# Design review: a minibinder for a Pseudomonas aeruginosa ACT domain

The target was an ACT domain-containing protein from Pseudomonas aeruginosa.

Target sequence: CRASAWSPSTAARPWGRSSSIIVSMRNKPGALHELLVPFHNNGIDLTRIETRPSRSGKWTYVFFIDFVGHHKEPLIKDVLEKIGQEAVALKVLGSYPKAVL

Starting binder: DKSRRRVSNRALIAVYNLFVEVLKLKLSNRIYEIEMELMEIVASGRPTYRDILRLLRKARRAVRRAYRKRGKKIPKRVRRRFRRLIRRFSEQ

Structure prediction before any mutation:
């Protein structure tokens, strides 16, 4: 956790949310860059990236991405929309509270 | 016995962030090719520190070459990011 001064209550802290998505991208030069630039440019911290070849198509990679934030936050919705325009497929798995400890 | 020298998620994300910054500079197509190698290694499921270190050095050489052709010095921020990350991966 970085900064919490803006969260005065004991309720679930907004900065304590994480989200997971699955993104399919075509296997070509620059695919990883195009996927990650929106996260980087908007300061969204990534916590996990796993990559697998797509079983259904040998020309795509599947990325499993965890990041800090809730998928319904306006900034994150915008980022996911941009990624979805470039992706073969994008699925939001959900958002969930992070362990405080 | 077995190796537990898998690159951590944190270390790998730092590598990805470096490639994002470097590719924004639009220096050469060779750096995109090195990114493709990175994706292939990660998709294999078993990246080692040695594999990533090799790619980092390869990318640094490509960046150095690109700036040399332009008659310019590598920006200090980029040079420090490469040095720090290469050191991190070398110490494993």
């Amino acid at each position: 956790c970085r900064a919490s001064a803006w969260s005065p209550s004991t309720a679930a802290r907004p900065w304590g949310r994480s989200s997971s998505i699955i993104v399919s991208m075509r296997n070509k030069p620059g695919a990883l860059h195009e996927l990650l630039v929106p996260f980087h440019n908007n300061g969204i911290d990534l916590t996990r990236i796993e990559t697998r070849p797509s079983r259904s198509g040998k020309w795509t990679y599947v990325f499993f991405i965890d990041f800090v934030g809730h998928h319904k936050e306006p900034l994150i919705k915008d980022v996911l929309e941009k990624i979805g325009q470039e992706a073969v497929a994008l699925k939001v798995l959900g958002s969930y509270p992070k362990a405080v400890l | 016995d077995k190796s537990r020298r898998r690159v951590s998620n944190r270390a790998l994300i730092a590598v990805y962030n470096l490639f994002v910054e470097v590719l924004k500079l639009k220096l050469s197509n060779r750096i995109y090719e090195i990114e493709m190698e990175l994706m292939e290694i990660v998709a294999s499921g078993r990246p080692t520190y040695r594999d990533i270190l090799r790619l980092l050095r390869k990318a640094r050489r490509a960046v150095r070459r690109a700036y040399r052709k332009r008659g310019k010095k590598i920006p200090k921020r980029v040079r420090r990011r490469f040095r720090r990350l290469i050191r991190r991966f070398s110490e494993q």

Every structure and binding outcome here was predicted by computation, not measured.

## Round 1: Y16→A

With Y16→A, predicted binding came out weaker than for the parent, here the starting design. Y16, on the binder's first helix, had rested against target L32, L36 and I49, and the alanine variant could not be placed reliably. Losing the ring probably left this hydrophobic patch poorly covered, and the substitution was dropped.

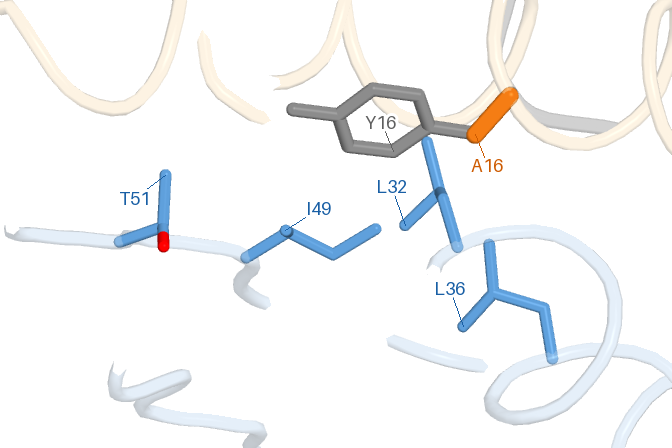
Y16→A beside target L32, L36 and I49, with the old side chain gray, the new one orange and target residues blue. The close-ups each come from a single predicted structure, whose polar contacts are dashed; the discussion ignores those that don't recur across predictions.

## Round 2: M39→W

Owing to M39→W, the modelled complex weakened sharply. M39, on the binder's second helix, had fitted against target L32, Y61 and F63. No dependable binding arrangement emerged with tryptophan, whose rigid double ring may have been too large for the site. Methionine stayed.

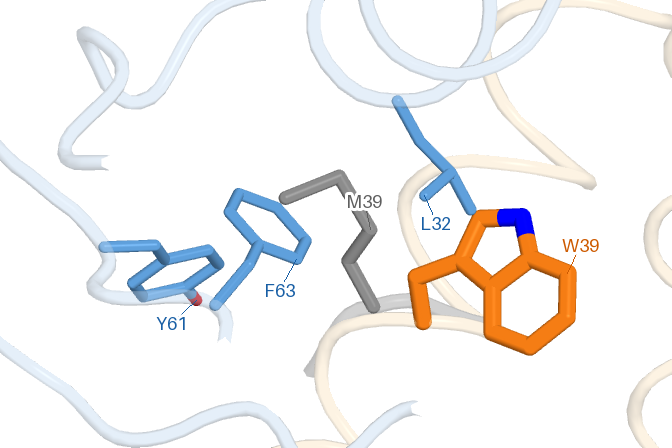
M39→W laid onto the parent's pose, with target L32, Y61 and F63.

## Round 3: I13→R, Y32→H and M39→V

Here is what I13→R, Y32→H and M39→V did to this binder: they greatly lowered predicted affinity. In the parent, I13 lay along target L46 through I49, Y32 met target P29 and G30, and M39 met target L32, Y61 and F63. The variant's placement was uncertain, and it was discarded. An arginine near target R48 could have caused repulsion, but its effect was not separated from the others.

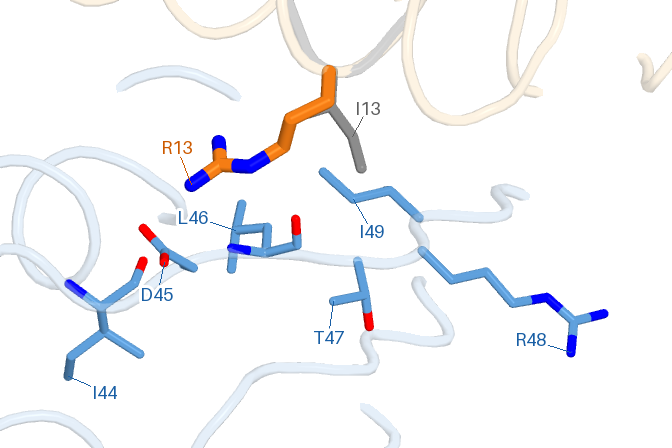
I13→R laid onto the parent's pose, with target L46, T47, R48 and I49.

## Round 4: K24→L

K24→L was flagged for a large predicted gain in affinity. On the first helix, K24 had hydrogen-bonded to target N41, whereas leucine settled against target H33 and V37. Binder Y32 also traded target P29 for H33, and binder A43 picked up target T51. Nonpolar contact with this target helix was probably worth more than a hydrogen bond from a flexible lysine. The variant became the parent.

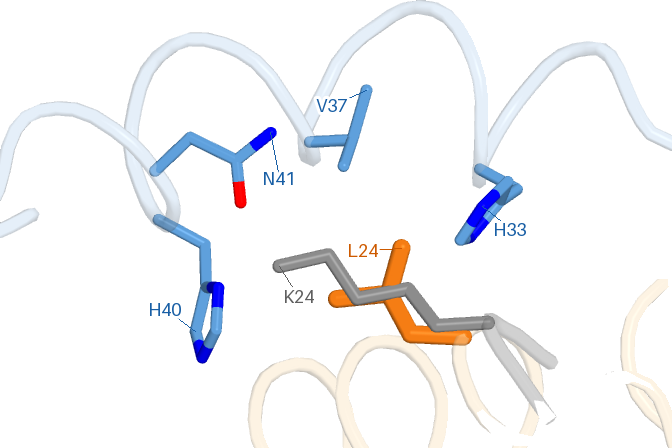
K24→L with target H33, V37 and N41.

## Round 5: N9→Q

With N9→Q, computed binding came out stronger than for the parent. N9, on the first helix, had leaned on target R48 and hydrogen-bonded to the backbone of T47 and I49. Glutamine kept the R48 contact and the I49 bond but lost the bond to T47. Its extra length may have eased the geometry, though the contacts alone did not explain the gain. Q9 was carried forward alongside L24.

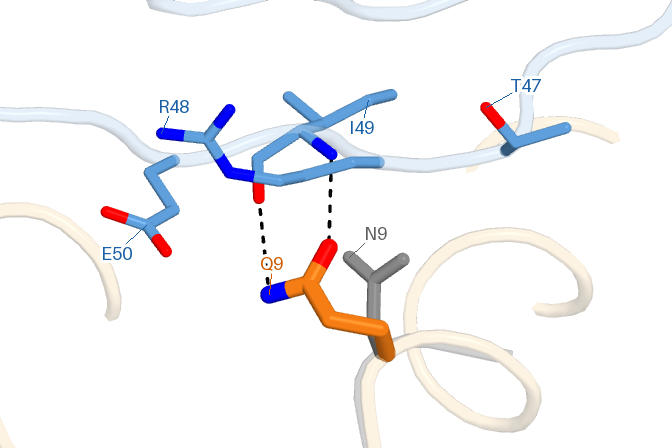
N9→Q with target T47, R48, I49 and E50.

## Round 6: Y16→A

After Y16→A on the updated parent, the modelled complex stayed about as strong as before. Tyrosine's packing against target L32, L36 and I49 shrank to a faint contact with L36, while binder V42 gained target T51. The same substitution had hurt in round 1, so L24 and Q9 may have made the interface less dependent on this ring. The parent kept Y16.

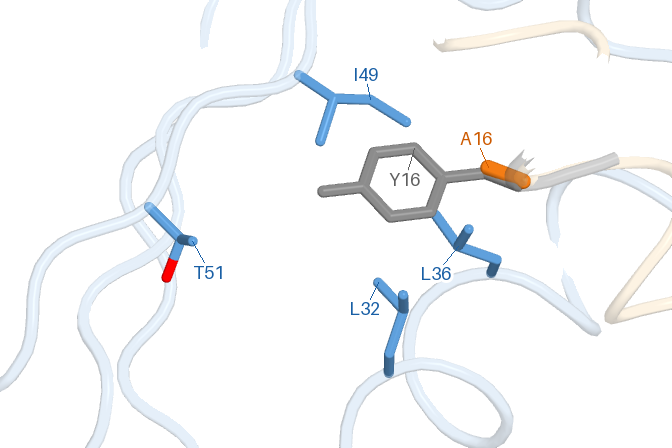
Y16→A with target L32, L36, I49 and T51.

## Round 7: M36→S, E40→A and V42→L

Together, M36→S, E40→A and V42→L lowered this binder's predicted affinity. All sat on the second helix. M36 had covered the target loop at N27, K28 and P29, which serine only skimmed. Binder positions 40 and 42 grazed target Y61 and T51, respectively, both before and after. Lost loop packing was the likeliest cause, although it was not isolated, and the set was not kept.

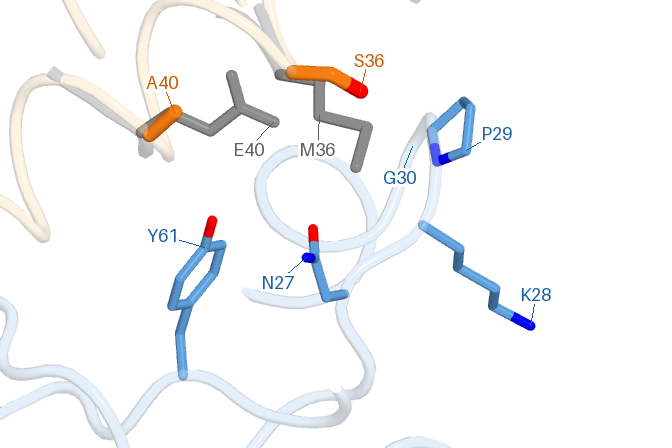
M36→S and E40→A with target N27, K28, P29 and Y61.

## Round 8: V20→G, L24→S and E40→W

The flag on V20→G, L24→S and E40→W was a large predicted loss of affinity. V20 had sat against target L36, V37 and H40, L24 against target H33, and E40 at the fringe of target Y61. The variant had no clear docking position and was rejected. Stripping nonpolar side chains from the first helix could explain this, as could glycine's tendency to loosen helices or tryptophan's bulk.

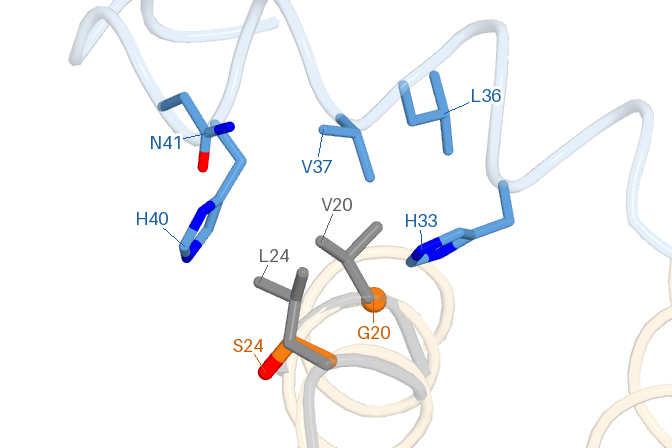
V20→G and L24→S laid onto the parent's pose, with target H33, L36, V37 and H40.

## Round 9: L24→H

With L24→H, predicted binding came out far weaker than for the parent. Leucine had packed against target H33, while histidine only brushed H33, V37 and N41. Binder Y32 also lost target H33, although binder E35 gained a hydrogen bond to the backbone of target G30. As in round 4, the site seemed to prefer an aliphatic side chain to a polar one, and L24 stayed.

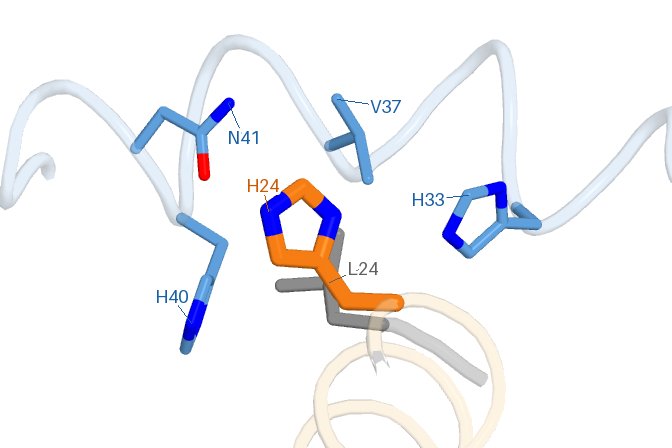
L24→H with target H33, V37 and N41.

## Round 10: Q9→T, L24→K and R70→K

Owing to Q9→T, L24→K and R70→K, the computed complex weakened greatly. Threonine lost Q9's hydrogen bond to the backbone of target I49 and hardly reached that strand. K24 exchanged target H33 for its earlier bond to N41, and binder Y32 and E35 changed contacts as in round 9. Position 70, on the third helix, had no lasting target contact either way. The substitutions at 9 and 24 were therefore the probable causes, and the parent stood.

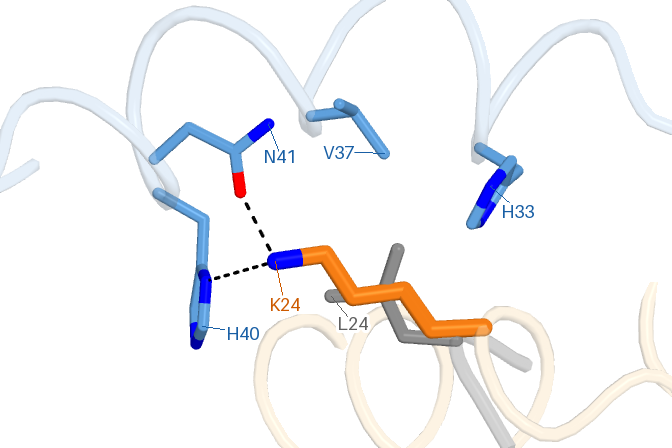
L24→K with target H33, V37 and N41.

## Round 11: E35→L, M36→E and M39→F

What E35→L, M36→E and M39→F did to this binder was to cut its expected affinity steeply. E35 had lain against target L32 and H33 and hydrogen-bonded to the H33 backbone. M36 had covered target N27 to P29, and M39 had met target Y61 and F63. Leucine's side chain could not supply that hydrogen bond, but with no trustworthy placement for the variant, the cause remained open. None was kept.

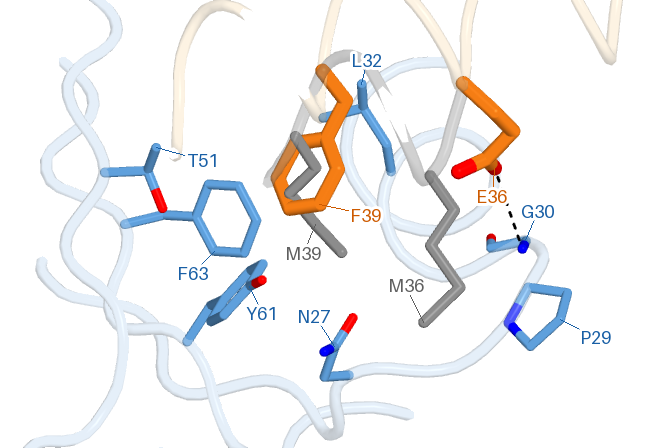
M39→F and M36→E with target N27, P29, L32, Y61 and F63.

## Round 12: Y32→I

Y32→I was flagged for a predicted loss of affinity. On the second helix, tyrosine had spanned target G30 and H33, whereas isoleucine met only P29. The long aromatic side chain seemed better able to bridge the target's loop and adjoining helix, and it was retained.

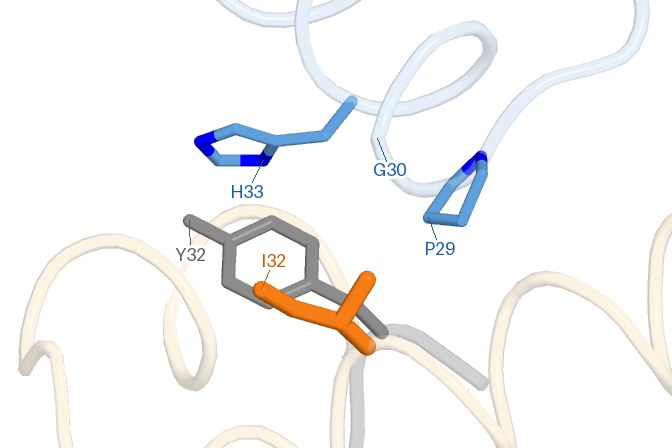
Y32→I with target P29, G30 and H33.

## Round 13: Y16→K

With Y16→K, modelled binding came out much weaker than for the parent. Tyrosine had covered target L32, L36 and I49, and the lysine variant found no convincing fit. Since this same parent had tolerated alanine, the penalty probably came from putting a charge against hydrophobic residues, more than from losing the ring. Y16 stayed.

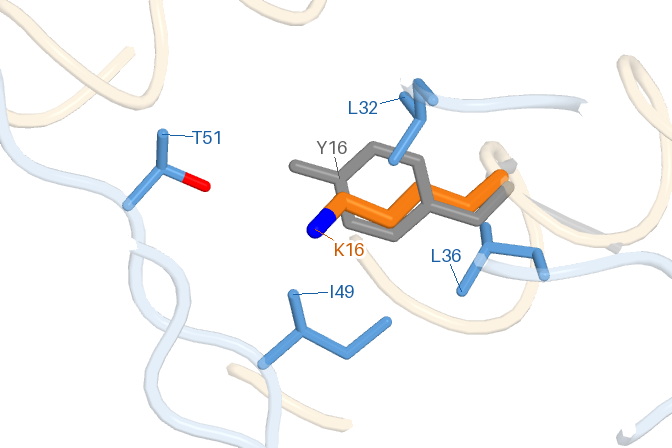
Y16→K laid onto the parent's pose, with target L32, L36 and I49.

## Round 14: L24→F, E40→I and A43→D

Owing to L24→F, E40→I and A43→D, the predicted complex weakened severely. L24 had rested on target H33, E40 had grazed target Y61, and A43 had nestled against target T51 and Y61. The variant could not be positioned with confidence and was dropped. A charge in alanine's close quarters or a bulky ring at position 24 might each have been responsible.

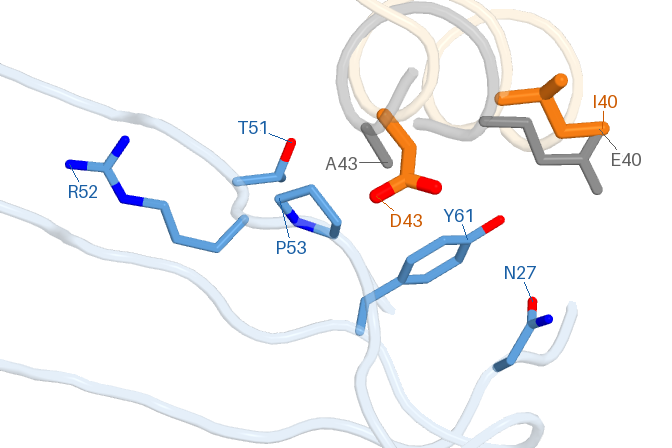
A43→D and E40→I with target T51, R52, P53 and Y61.

## Round 15: Y16→L, L23→F and M39→F

Here is what Y16→L, L23→F and M39→F did: they lowered computed affinity. L16 kept target L36 and I49 but lost L32, F23 stayed on target H33, and F39 added target N27 and L32 to Y61 and F63. Elsewhere, binder L12 replaced I13 against target I49, Y32 lost target H33, and M36 lost target N27. The new side chains may have displaced their neighbors, offsetting the added contacts. The parent was unchanged.

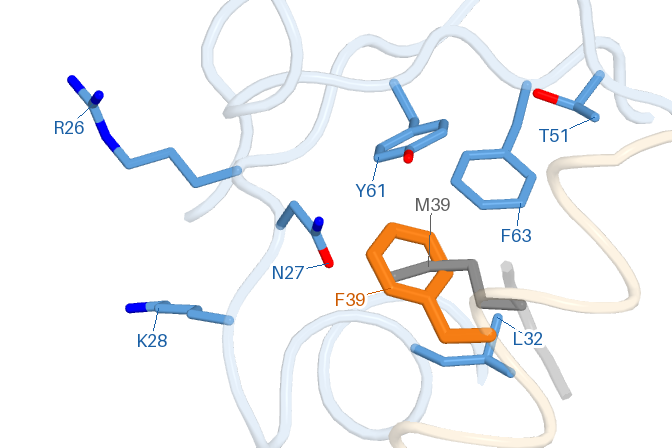
M39→F with target N27, L32, Y61 and F63.

## Round 16: A43→L

The flag on A43→L was a large drop in predicted affinity. On the second helix, leucine kept alanine's contacts with target T51 and Y61 and added R52, while binder M39 gained target T51. These additions did not account for the loss. The helix may have needed a small residue here to lie close to the target's strands, and A43 stayed.

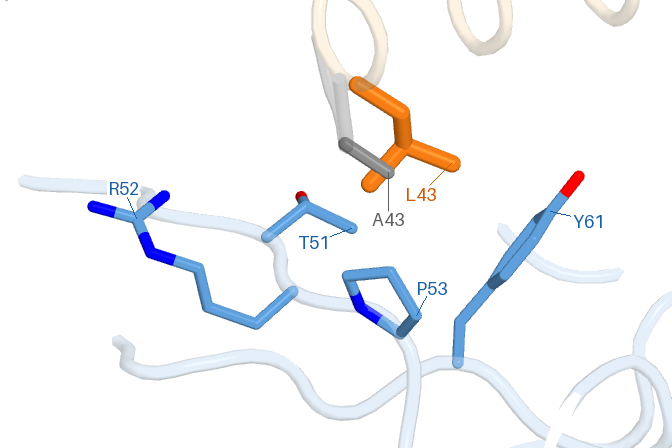
A43→L with target T51, R52, P53 and Y61.

## Round 17: L23→G, E40→A and S90→A

With L23→G, E40→A and S90→A, predicted binding came out stronger than for the parent. On the first helix, glycine gave up most of L23's contact with target H33. Position 40 still only grazed target Y61, and position 90, on the fourth helix, had no persistent target contact before or after. The contacts did not explain the gain, and no single substitution could be credited. All were carried forward.

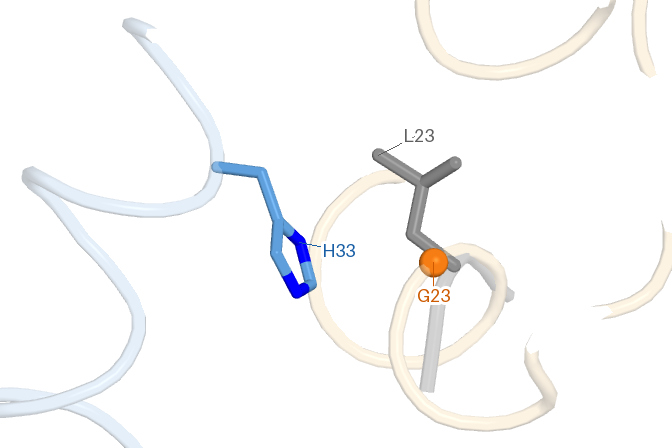
L23→G with target H33.

## Round 18: F89→M

After F89→M, the modelled complex held about as well as before. Neither side chain at this fourth-helix position engaged the target consistently. Binder E21 gained contact with target H40, and binder V42 with target T51, without evident benefit. The parent kept F89.

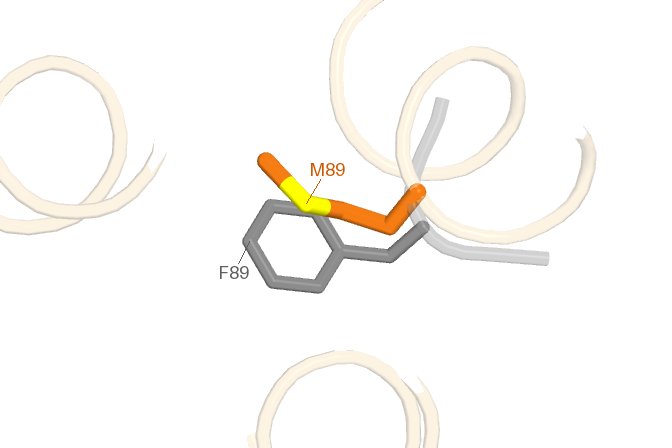
F89→M, with no target residue near enough to be drawn.

## The final design

The best design came from round 17 and carried N9→Q, L23→G, K24→L, E40→A and S90→A. It was predicted to bind far better than the starting design, and its interface was modelled with confidence.

Final binder: DKSRRRVSQRALIAVYNLFVEVGLLKLSNRIYEIEMELMAIVASGRPTYRDILRLLRKARRAVRRAYRKRGKKIPKRVRRRFRRLIRRFAEQ

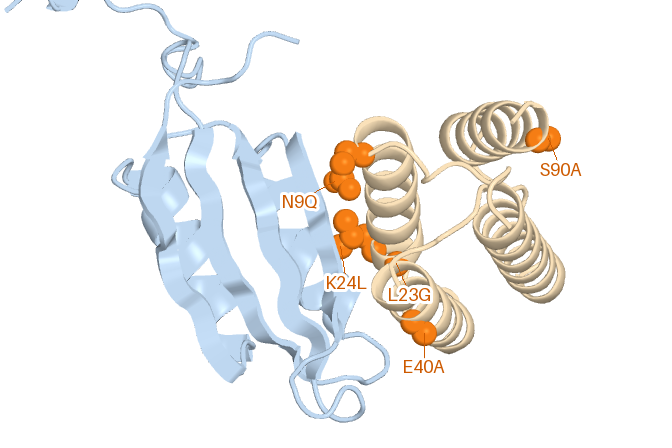
The whole final complex, with the target pale blue, the binder pale orange and side chains that differ from the start as orange spheres.

## What this target wants from a binder

On the binder's first helix, the predictions favored a hydrophobic face with a polar anchor at one end. Leucine at 24, against target H33 and V37, gave the clearest gain. V20 met target L36, V37 and H40, and I13 met target L46, T47 and I49, though neither was varied alone. Y16 covered target L32, L36 and I49, and could give way to alanine in an improved parent. Glutamine was preferred to asparagine at 9, where it finally hydrogen-bonded to target E50 and the I49 backbone.

On the second helix, they favored tyrosine at 32 over target P29, G30 and H33, flexible methionine at 39 against target L32, Y61 and F63, and small alanine at 43 beside target T51, R52 and Y61. E35, bonded to the backbone of target H33, and M36, on the target's N27 to P29 loop, also looked worth keeping, although they were changed only in combinations.

The predictions argued against lysine at 16, lysine or histidine at 24, isoleucine at 32, tryptophan at 39 and leucine at 43. Overall, they favored keeping charge off the target's hydrophobic patches and matching side-chain size to the available space, since added contacts alone did not reliably improve predicted binding.